# Side-chain recognition between a minibinder and the UPF0342 protein BRLA_c008980

The target was the UPF0342 protein BRLA_c008980 from Brevibacillus, or possibly one domain of it.

Target sequence: MNYDKAHELARAIKDSDEYKAFLAAQQNVSADPEASRMLADFRQKQFELQMKQMSGQEVGQADMEQIQKLYETVQLHQEIRKVLEAERVLGQIMEDVNRIIAEPLQVLYGIEN

Its binding site was largely helical and ran from F42 to the C-terminal loop, mixing hydrophobic side chains with glutamines and charged residues. The binder was a 72-residue minibinder that presented two helices to this surface.

Starting binder sequence: ETMNFEEFFRAFRRRKARYDRVRRKVAAERDRGKRRILQALAANYLGEDNRGHTRDLRIFLETQREERRRNQ

Here is the predicted structure of the unmutated complex.
């Protein structure tokens, strides 16, 4: 099988406005230690909630109150908001790409449609 | 678009149940080669659920932020 199309896709992602926006916003946050810490705290709680979903654990009201407080804090910083939005967009792109690539095998082996 | 706590929690429970079914299906596959392929496909499927969870969380958090703004 020829992989030229896969390399072209990787180049398209790297050259995209979405990728460039993430890189620029991330660099600005990384240069600010307080912003970096605020973003890290929010990301850690967000990840914890996602892991609960994946492991089948329950998410309670205390969890939601905690992430709401962290979210309020990070929304005060424009560059953090840009990083979170760019990360969401890149995540969407990657999930869509993975779904498209996997579709031929899904037809053969099927898992929850 | 908006999402209150009850709506978010309902969607979360639905995804949790779906995730548990997918995990059991992969674990039940006894053929090692087929299980490996199913694990790879499950990662894409779980990626869609994670994206949905992240989107729902963002909508819920923005809904709560707007409600607080209006009450001030």
């Amino acid at each position: 099988m020829n992989y030229d199309k896969a390399h072209e896709l990787a180049r398209a992602i790297k050259d995209s406005d979405e990728y460039k926006a993430f890189l620029a916003a991330q660099q600005n946050v990384s240069a600010d230690p307080e912003a970096s810490r605020m973003l890290a705290d929010f990301r850690q709680k967000q990840f914890e909630l996602q892991m609960k979903q994946m492991s089948g654990q329950e998410v309670g009201q205390a969890d939601m109150e905690q992430i709401q407080k962290l979210y309020e804090t990070v929304q005060l910083h424009q560059e953090i908001r840009k990083v979170l939005e760019a990360e969401r967009v890149l995540g969407q792109i990657m999930e869509d790409v993975n779904r498209i690539i996997a579709e031929p095998l899904q037809v053969l082996y099927g898992i929850e449609n | 678009e908006t999402m209150n706590f009850e709506e978010f929690f309902r969607a979360f429970r639905r995804r949790k149940a779906r995730y548990d079914r997918v995990r059991r299906k992969v674990a039940a596959e006894r053929d090692r080669g087929k299980r490996r392929i199913l694990q790879a496909l499950a990662a894409n499927y779980l990626g869609e659920d994670n994206r949905g969870h992240t989107r729902d969380l963002r909508i819920f958090l923005e809904t709560q932020r707007e409600e607080r703004r209006r009450n001030q």

All structures and binding outcomes described here were predicted by computation, and none was measured in an assay. Each variant was made from, and compared with, the best design up to that point, called the parent sequence. Mutations always refer to the binder.

## 1. K16L and E48D

Predicted binding by the K16L/E48D variant trailed that of the parent sequence. Binder K16, in helix 1, had formed a salt bridge with target E58, lain against G56 and Q57, and hydrogen-bonded to the G56 backbone. Binder E48, in helix 2, had only grazed target E95 and R99. The variant could not be placed reliably on the target. Losing the lysine's polar contacts was a plausible cause, although neither mutation was tested alone.

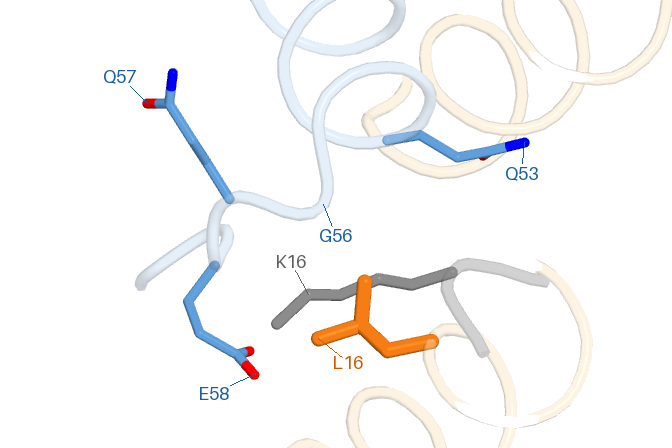
K16L, with the variant laid onto the parent pose, showing the old side chain in gray, the new one in orange, and target Q53, G56, Q57 and E58 in blue. Each close-up shows one of several predicted models, with close polar atoms joined by dashes; the text follows the consensus of the predictions, so the two can differ.

## 2. F5P and L57P

Applied to this binder, F5P and L57P were predicted to be neutral for binding, and the parent sequence was kept. Binder F5, in helix 1, had touched target Q61 and M64, whereas P5 met I67, Q68 and Y71. In helix 2, L57 had touched target I67, but P57 found no lasting partner. The binder sat differently on the target, so the tie did not show that proline, which disrupts helices, suited the original arrangement.

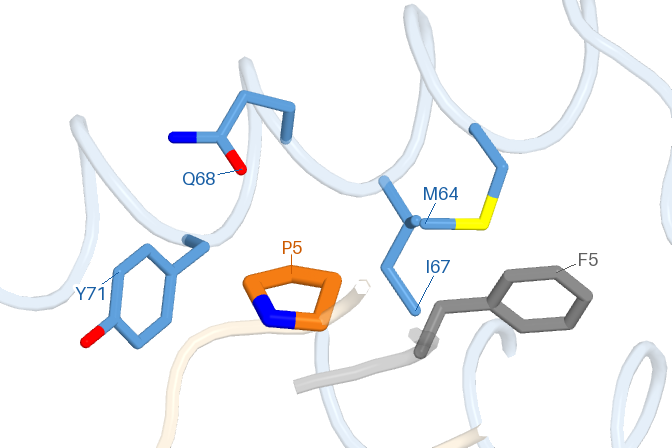
F5P, with the old binder laid onto the new pose, beside target M64, I67, Q68 and Y71.

## 3. R68Y

The modelled affinity conferred by R68Y fell below that of the parent sequence. Binder R68, late in helix 2, had rested against target E72 in a salt bridge. With tyrosine, no dependable binding geometry emerged, suggesting that a neutral ring could not replace the charge pair.

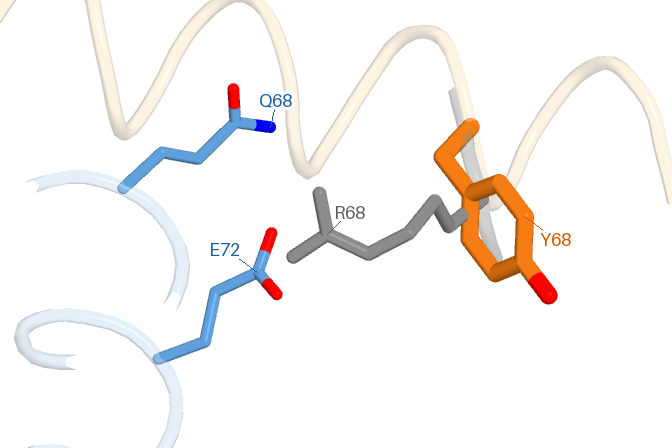
R68Y beside target Q68 and E72.

## 4. F5D and E48G

Benchmarked against the parent sequence, the F5D/E48G variant ranked lower for predicted binding. Its position on the target was uncertain. Aspartate put a charge where binder F5 had met target Q61 and M64, while glycine removed a marginal contact with target E95 and R99 and may have loosened helix 2. Either could have been responsible.

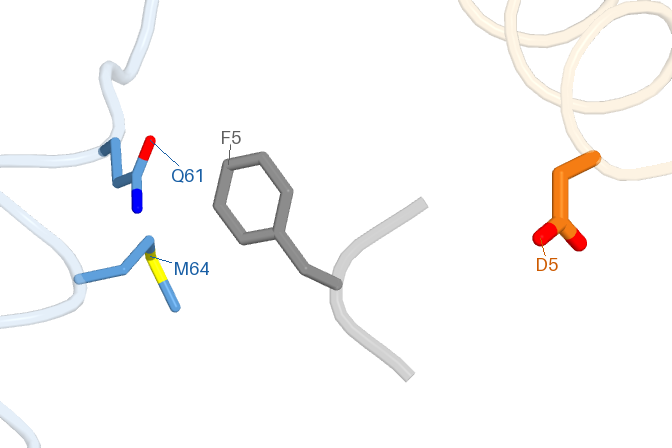
F5D, with the variant laid onto the parent pose, beside target Q61 and M64.

## 5. V22E and E62K

The modelled interface after V22E and E62K was plausibly less stable. Binder V22, in helix 1, had made a hydrophobic contact with target I111, and E62, in helix 2, had leaned on and hydrogen-bonded to target Y71. No well-defined complex resulted, so the effect of a carboxylate beside isoleucine could not be separated from that of the charge reversal.

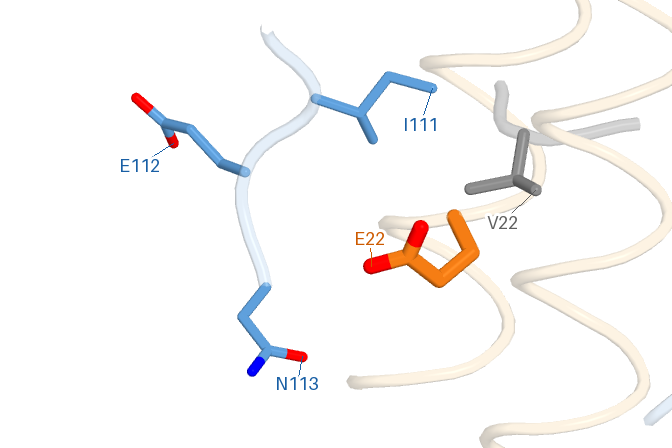
V22E beside target I111, E112 and N113.

## 6. F8M

Checked in silico, F8M looked like a downgrade. Binder F8, in helix 1, had lain against target M64, and the variant had no trustworthy placement. Methionine is also hydrophobic, so the breadth or rigidity of the ring may have mattered. The starting design remained the parent sequence.

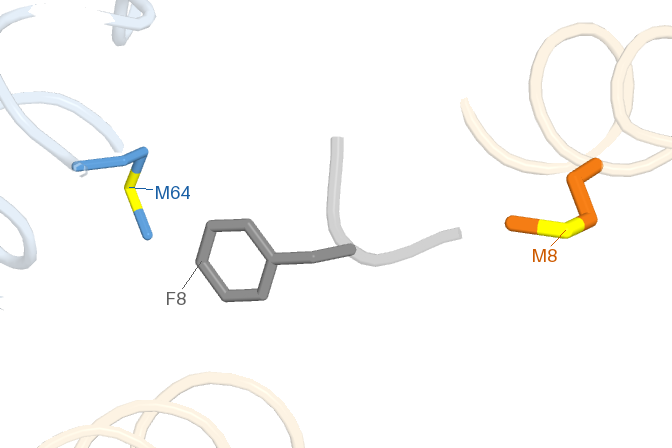
F8M, with the variant laid onto the parent pose, beside target M64.

## 7. N44L

Predicted binding by the N44L variant surpassed that of the parent sequence, and the mutation was carried forward. Binder N44, in helix 2, had touched target N98 and hydrogen-bonded to its backbone. Leucine only brushed N98 and A102, which hardly explained the gain.

Contacts also shifted far from the mutation. Binder F8 moved from target M64 to Q53, and binder F12 from target V59 to M54. Binder L57 gained target Q46, while binder F5 lost target Q61. The benefit may therefore have come from a resettling of both helices.

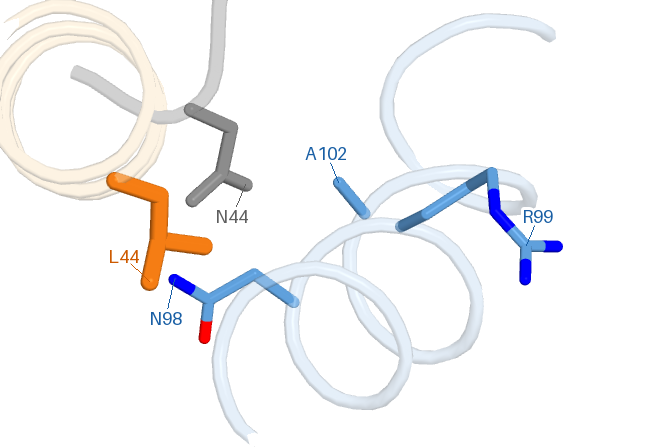
N44L beside target N98, R99 and A102.

## 8. R51F

R51F was predicted to be beneficial for binding and joined the parent sequence. Binder R51, in helix 2, had by now contacted only target G91, whereas phenylalanine covered G91, M94 and E95. Glycine leaves an open patch on a helix, and a flat ring probably filled it well while reaching the nearby methionine. Binder L44 also gained target I101, and binder E48 gained target R99.

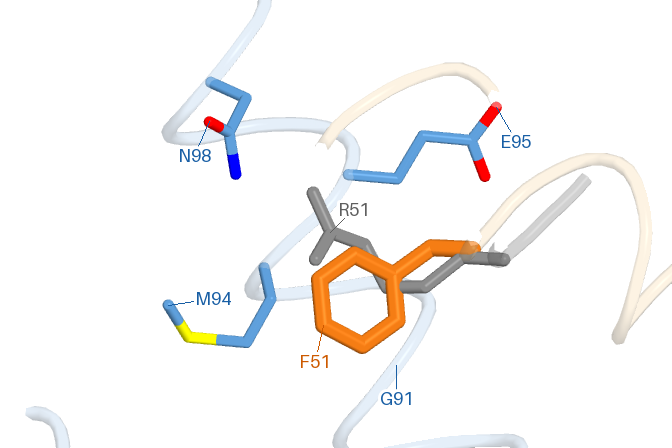
R51F beside target G91, M94, E95 and N98.

## 9. K25M and K34R

The computed affinity conferred by K25M and K34R exceeded that of the parent sequence, and both were retained. In helix 1, M25 kept the lysine's contact with target I111 but brought no charge to that hydrophobic partner. In helix 2, R34 stayed against target Y109 and added a backbone hydrogen bond to it. Either change might have supplied the gain, which came although binder R65 lost target Q75.

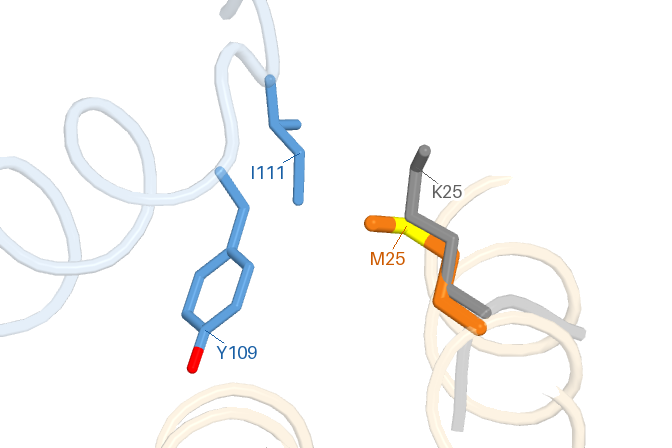
K25M beside target Y109 and I111.

## 10. D49I and R58N

Set against the parent sequence, the D49I/R58N variant ranked higher for predicted binding and replaced it. Both positions lay in helix 2. Binder D49 had lacked a consistent partner, whereas isoleucine reached target M54, a good hydrophobic match. Binder R58 had touched target Y71 and L84, hydrogen-bonded to Y71 and the L84 backbone, and paired with E85. Asparagine kept only the backbone bond and settled against target R88.

Elsewhere, binder R15 replaced R55 in a salt bridge with target E95, binder Y19 met target M54, and binder L44 made a backbone hydrogen bond to target N98. Better coverage of M54 may have outweighed the lost polar contacts, but neither mutation was isolated.

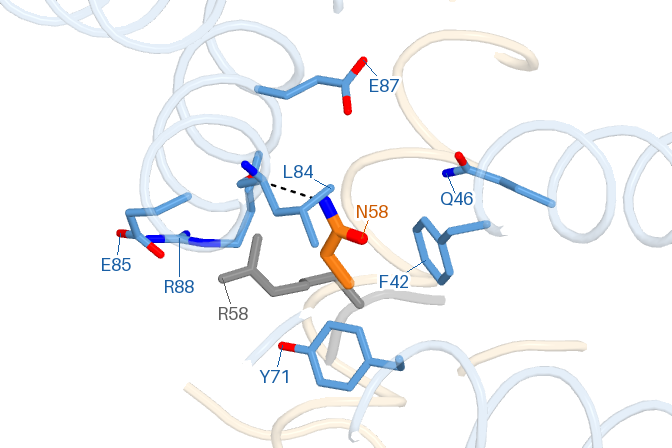
R58N among target Y71, L84, E85 and R88.

## 11. N58L and F60Y

The modelled interface after N58L and F60Y was plausibly as stable as before, and the pair was not adopted. Binder L58 gave up the hydrogen bond to the target L84 backbone and nestled against F42, L84 and R88. Binder Y60, also in helix 2, touched target M64 as phenylalanine had. Binder E1 gained a salt bridge with target R88, while binder F9 lost target M64. These changes apparently balanced.

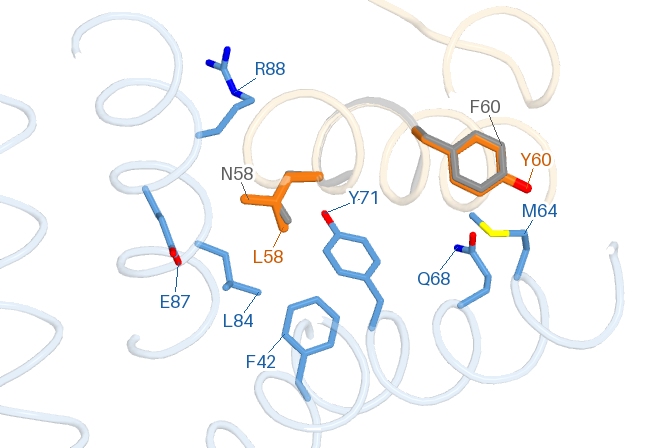
N58L and F60Y with target F42, M64, L84 and R88.

## 12. L57R

Examined in silico, L57R looked like a step down in binding and was discarded. Binder L57 had spanned target Q46 and L49, but arginine kept only Q46. Binder H53 also lost target L49, and binder F8 lost target Q53. A long, charged side chain probably disturbed the packing around L49 in this pose. Proline had been tolerated here, but with a second mutation and a different pose.

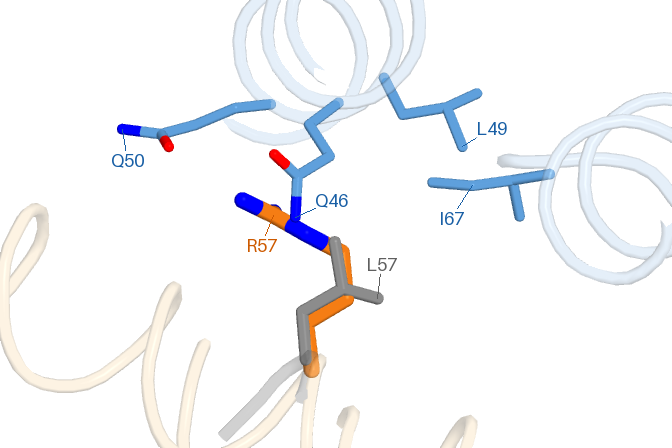
L57R beside target Q46, L49, Q50 and I67.

## 13. N58L

Predicted binding by the N58L variant resembled that of the parent sequence, so asparagine stayed. Leucine again surrendered the bond to the target L84 backbone, this time contacting F42, L84, E87 and R88, and binder E1 again paired with target R88. Wider packing and a directed hydrogen bond seemed roughly interchangeable here.

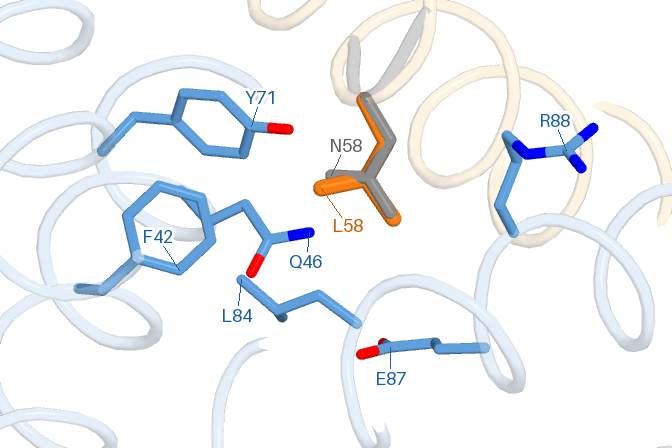
N58L among target F42, L84, E87 and R88.

## 14. L38F

In this binder, L38F was predicted to be neutral for binding and was not kept. Both side chains rested on target Y109 from helix 2, so the ring found no new partner. Binder R18 gained target N113, but binder R34 lost its backbone hydrogen bond to Y109, and binder L41 lost target Q106.

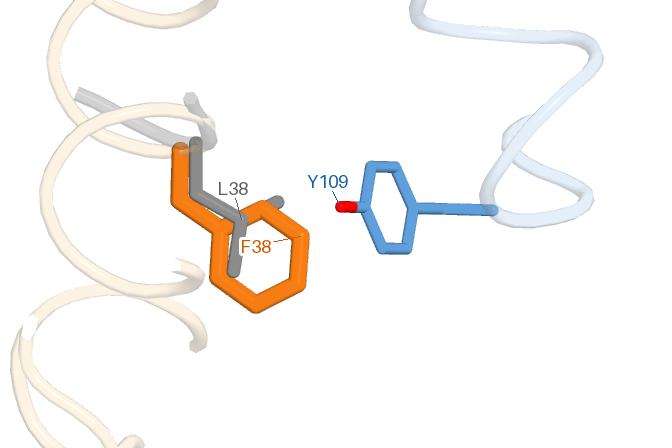
L38F beside target Y109.

## 15. Y45F and R55S

The expected affinity conferred by Y45F and R55S roughly equalled that of the parent sequence, which stood unchanged. Without its hydroxyl, binder residue 45 lost a hydrogen bond to target Q106, but the ring stayed against it and reached A102. Further along helix 2, R55 had touched and hydrogen-bonded to target Q92. Serine instead lay against target R88 and G91 and bonded to the R88 backbone, while binder E1 took up a hydrogen bond to Q92. The new contacts may have offset the losses.

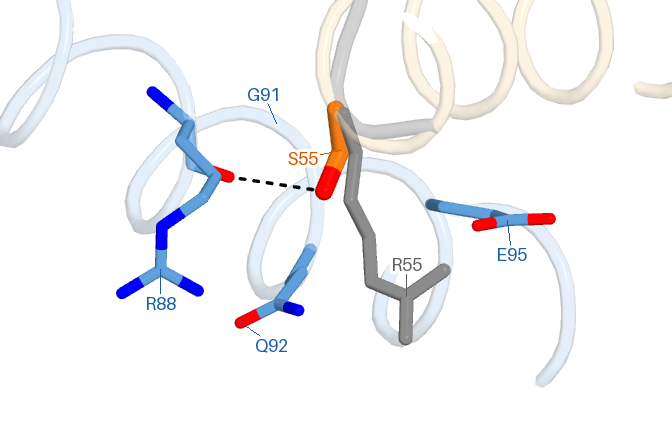
R55S beside target R88, G91, Q92 and E95.

## 16. F5L and F60Y

Compared with the parent sequence, the F5L/F60Y variant ranked higher for predicted binding, and both mutations were carried forward. Each position touched target M64 before and after, and binder F9 lost target Q53, so the contacts did not explain the gain. F60Y had made no evident difference alongside N58L, which hinted at a role for F5L or the combination, but F5L was never tested alone.

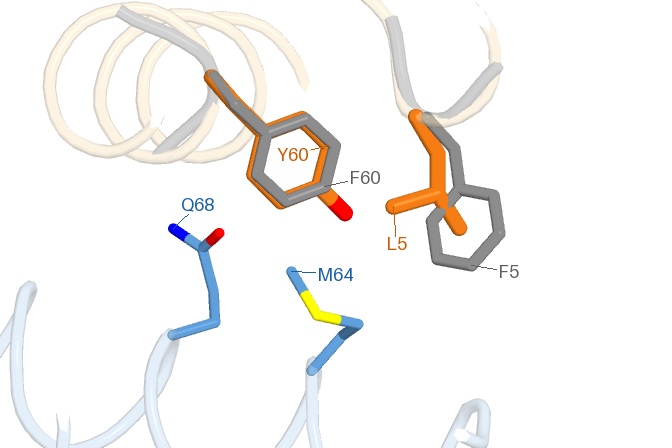
F60Y and F5L beside target M64 and Q68.

## 17. F12N and L61V

The modelled interface after F12N and L61V was plausibly less stable, and neither was retained. Binder F12, in helix 1, had covered target Q53 and M54. Asparagine hydrogen-bonded to Q53 but left M54. Binder L61, in helix 2, had reached target F42, I67, Q68 and Y71, whereas the shorter valine kept only Q68 and Y71, including the backbone hydrogen bond to Q68.

Binder K16 replaced F8 against target Q53, binder L57 shifted from target L49 to I67, and binder R65 regained target Q75. Reduced hydrophobic contact at either mutated position, or both, probably caused the decline.

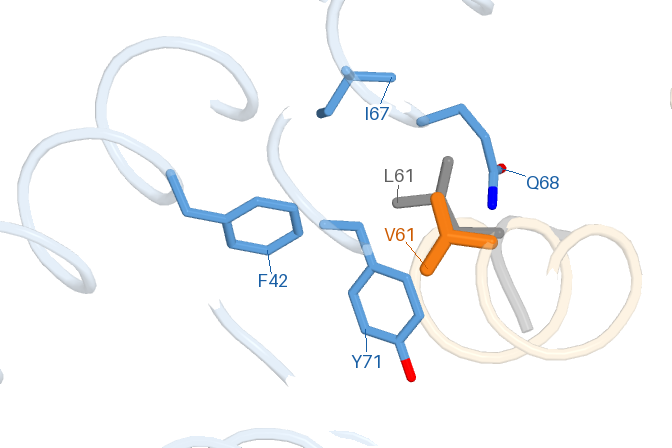
L61V among target F42, I67, Q68 and Y71.

## The resulting design and the target's preferences

Variant 16 was the best overall and ranked far above the starting design in predicted binding, with a confidently modelled interface. It carried F5L, K25M, K34R, N44L, D49I, R51F, R58N and F60Y.

Final binder sequence: ETMNLEEFFRAFRRRKARYDRVRRMVAAERDRGRRRILQALAALYLGEINFGHTRDLNIYLETQREERRRNQ

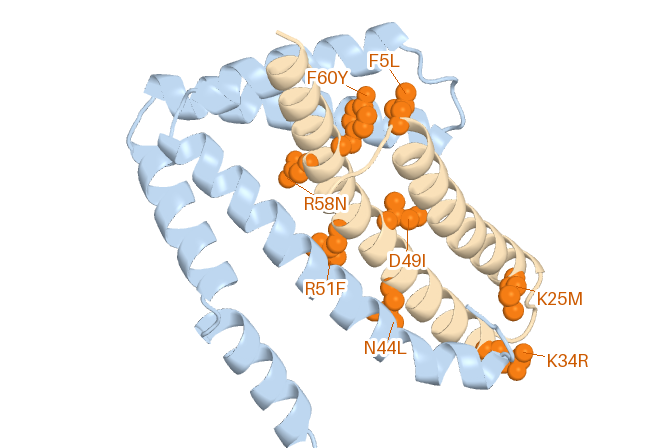
The final complex, with the target in pale blue, the binder in pale orange, and side chains that differ from the start as orange spheres.

The predictions favored hydrophobic side chains spread along both binder helices. Single mutations gave the clearest support, pointing to phenylalanine at position 51 over target G91 and M94, leucine at 44 beside target I101 and A102, and phenylalanine at 8 and leucine at 57 near target L49. Paired mutations were consistent with a preference for binder F12 and I49 around target M54, binder L61 against target F42 and I67, binder M25 at target I111, and binder L5 and Y60 at target M64.

Among polar contacts, the predictions favored arginine at binder position 68 opposite target E72. With less certainty, they supported binder K16, R34 and E62, which finally lay beside target M54, Y109 and Y71, respectively. Binder positions 38, 45, 55 and 58 tolerated alternatives. The predictions argued against a positive charge at 57, a neutral ring at 68 and a flexible methionine at 8, and against shrinking the hydrophobic side chains at 12 and 61 together.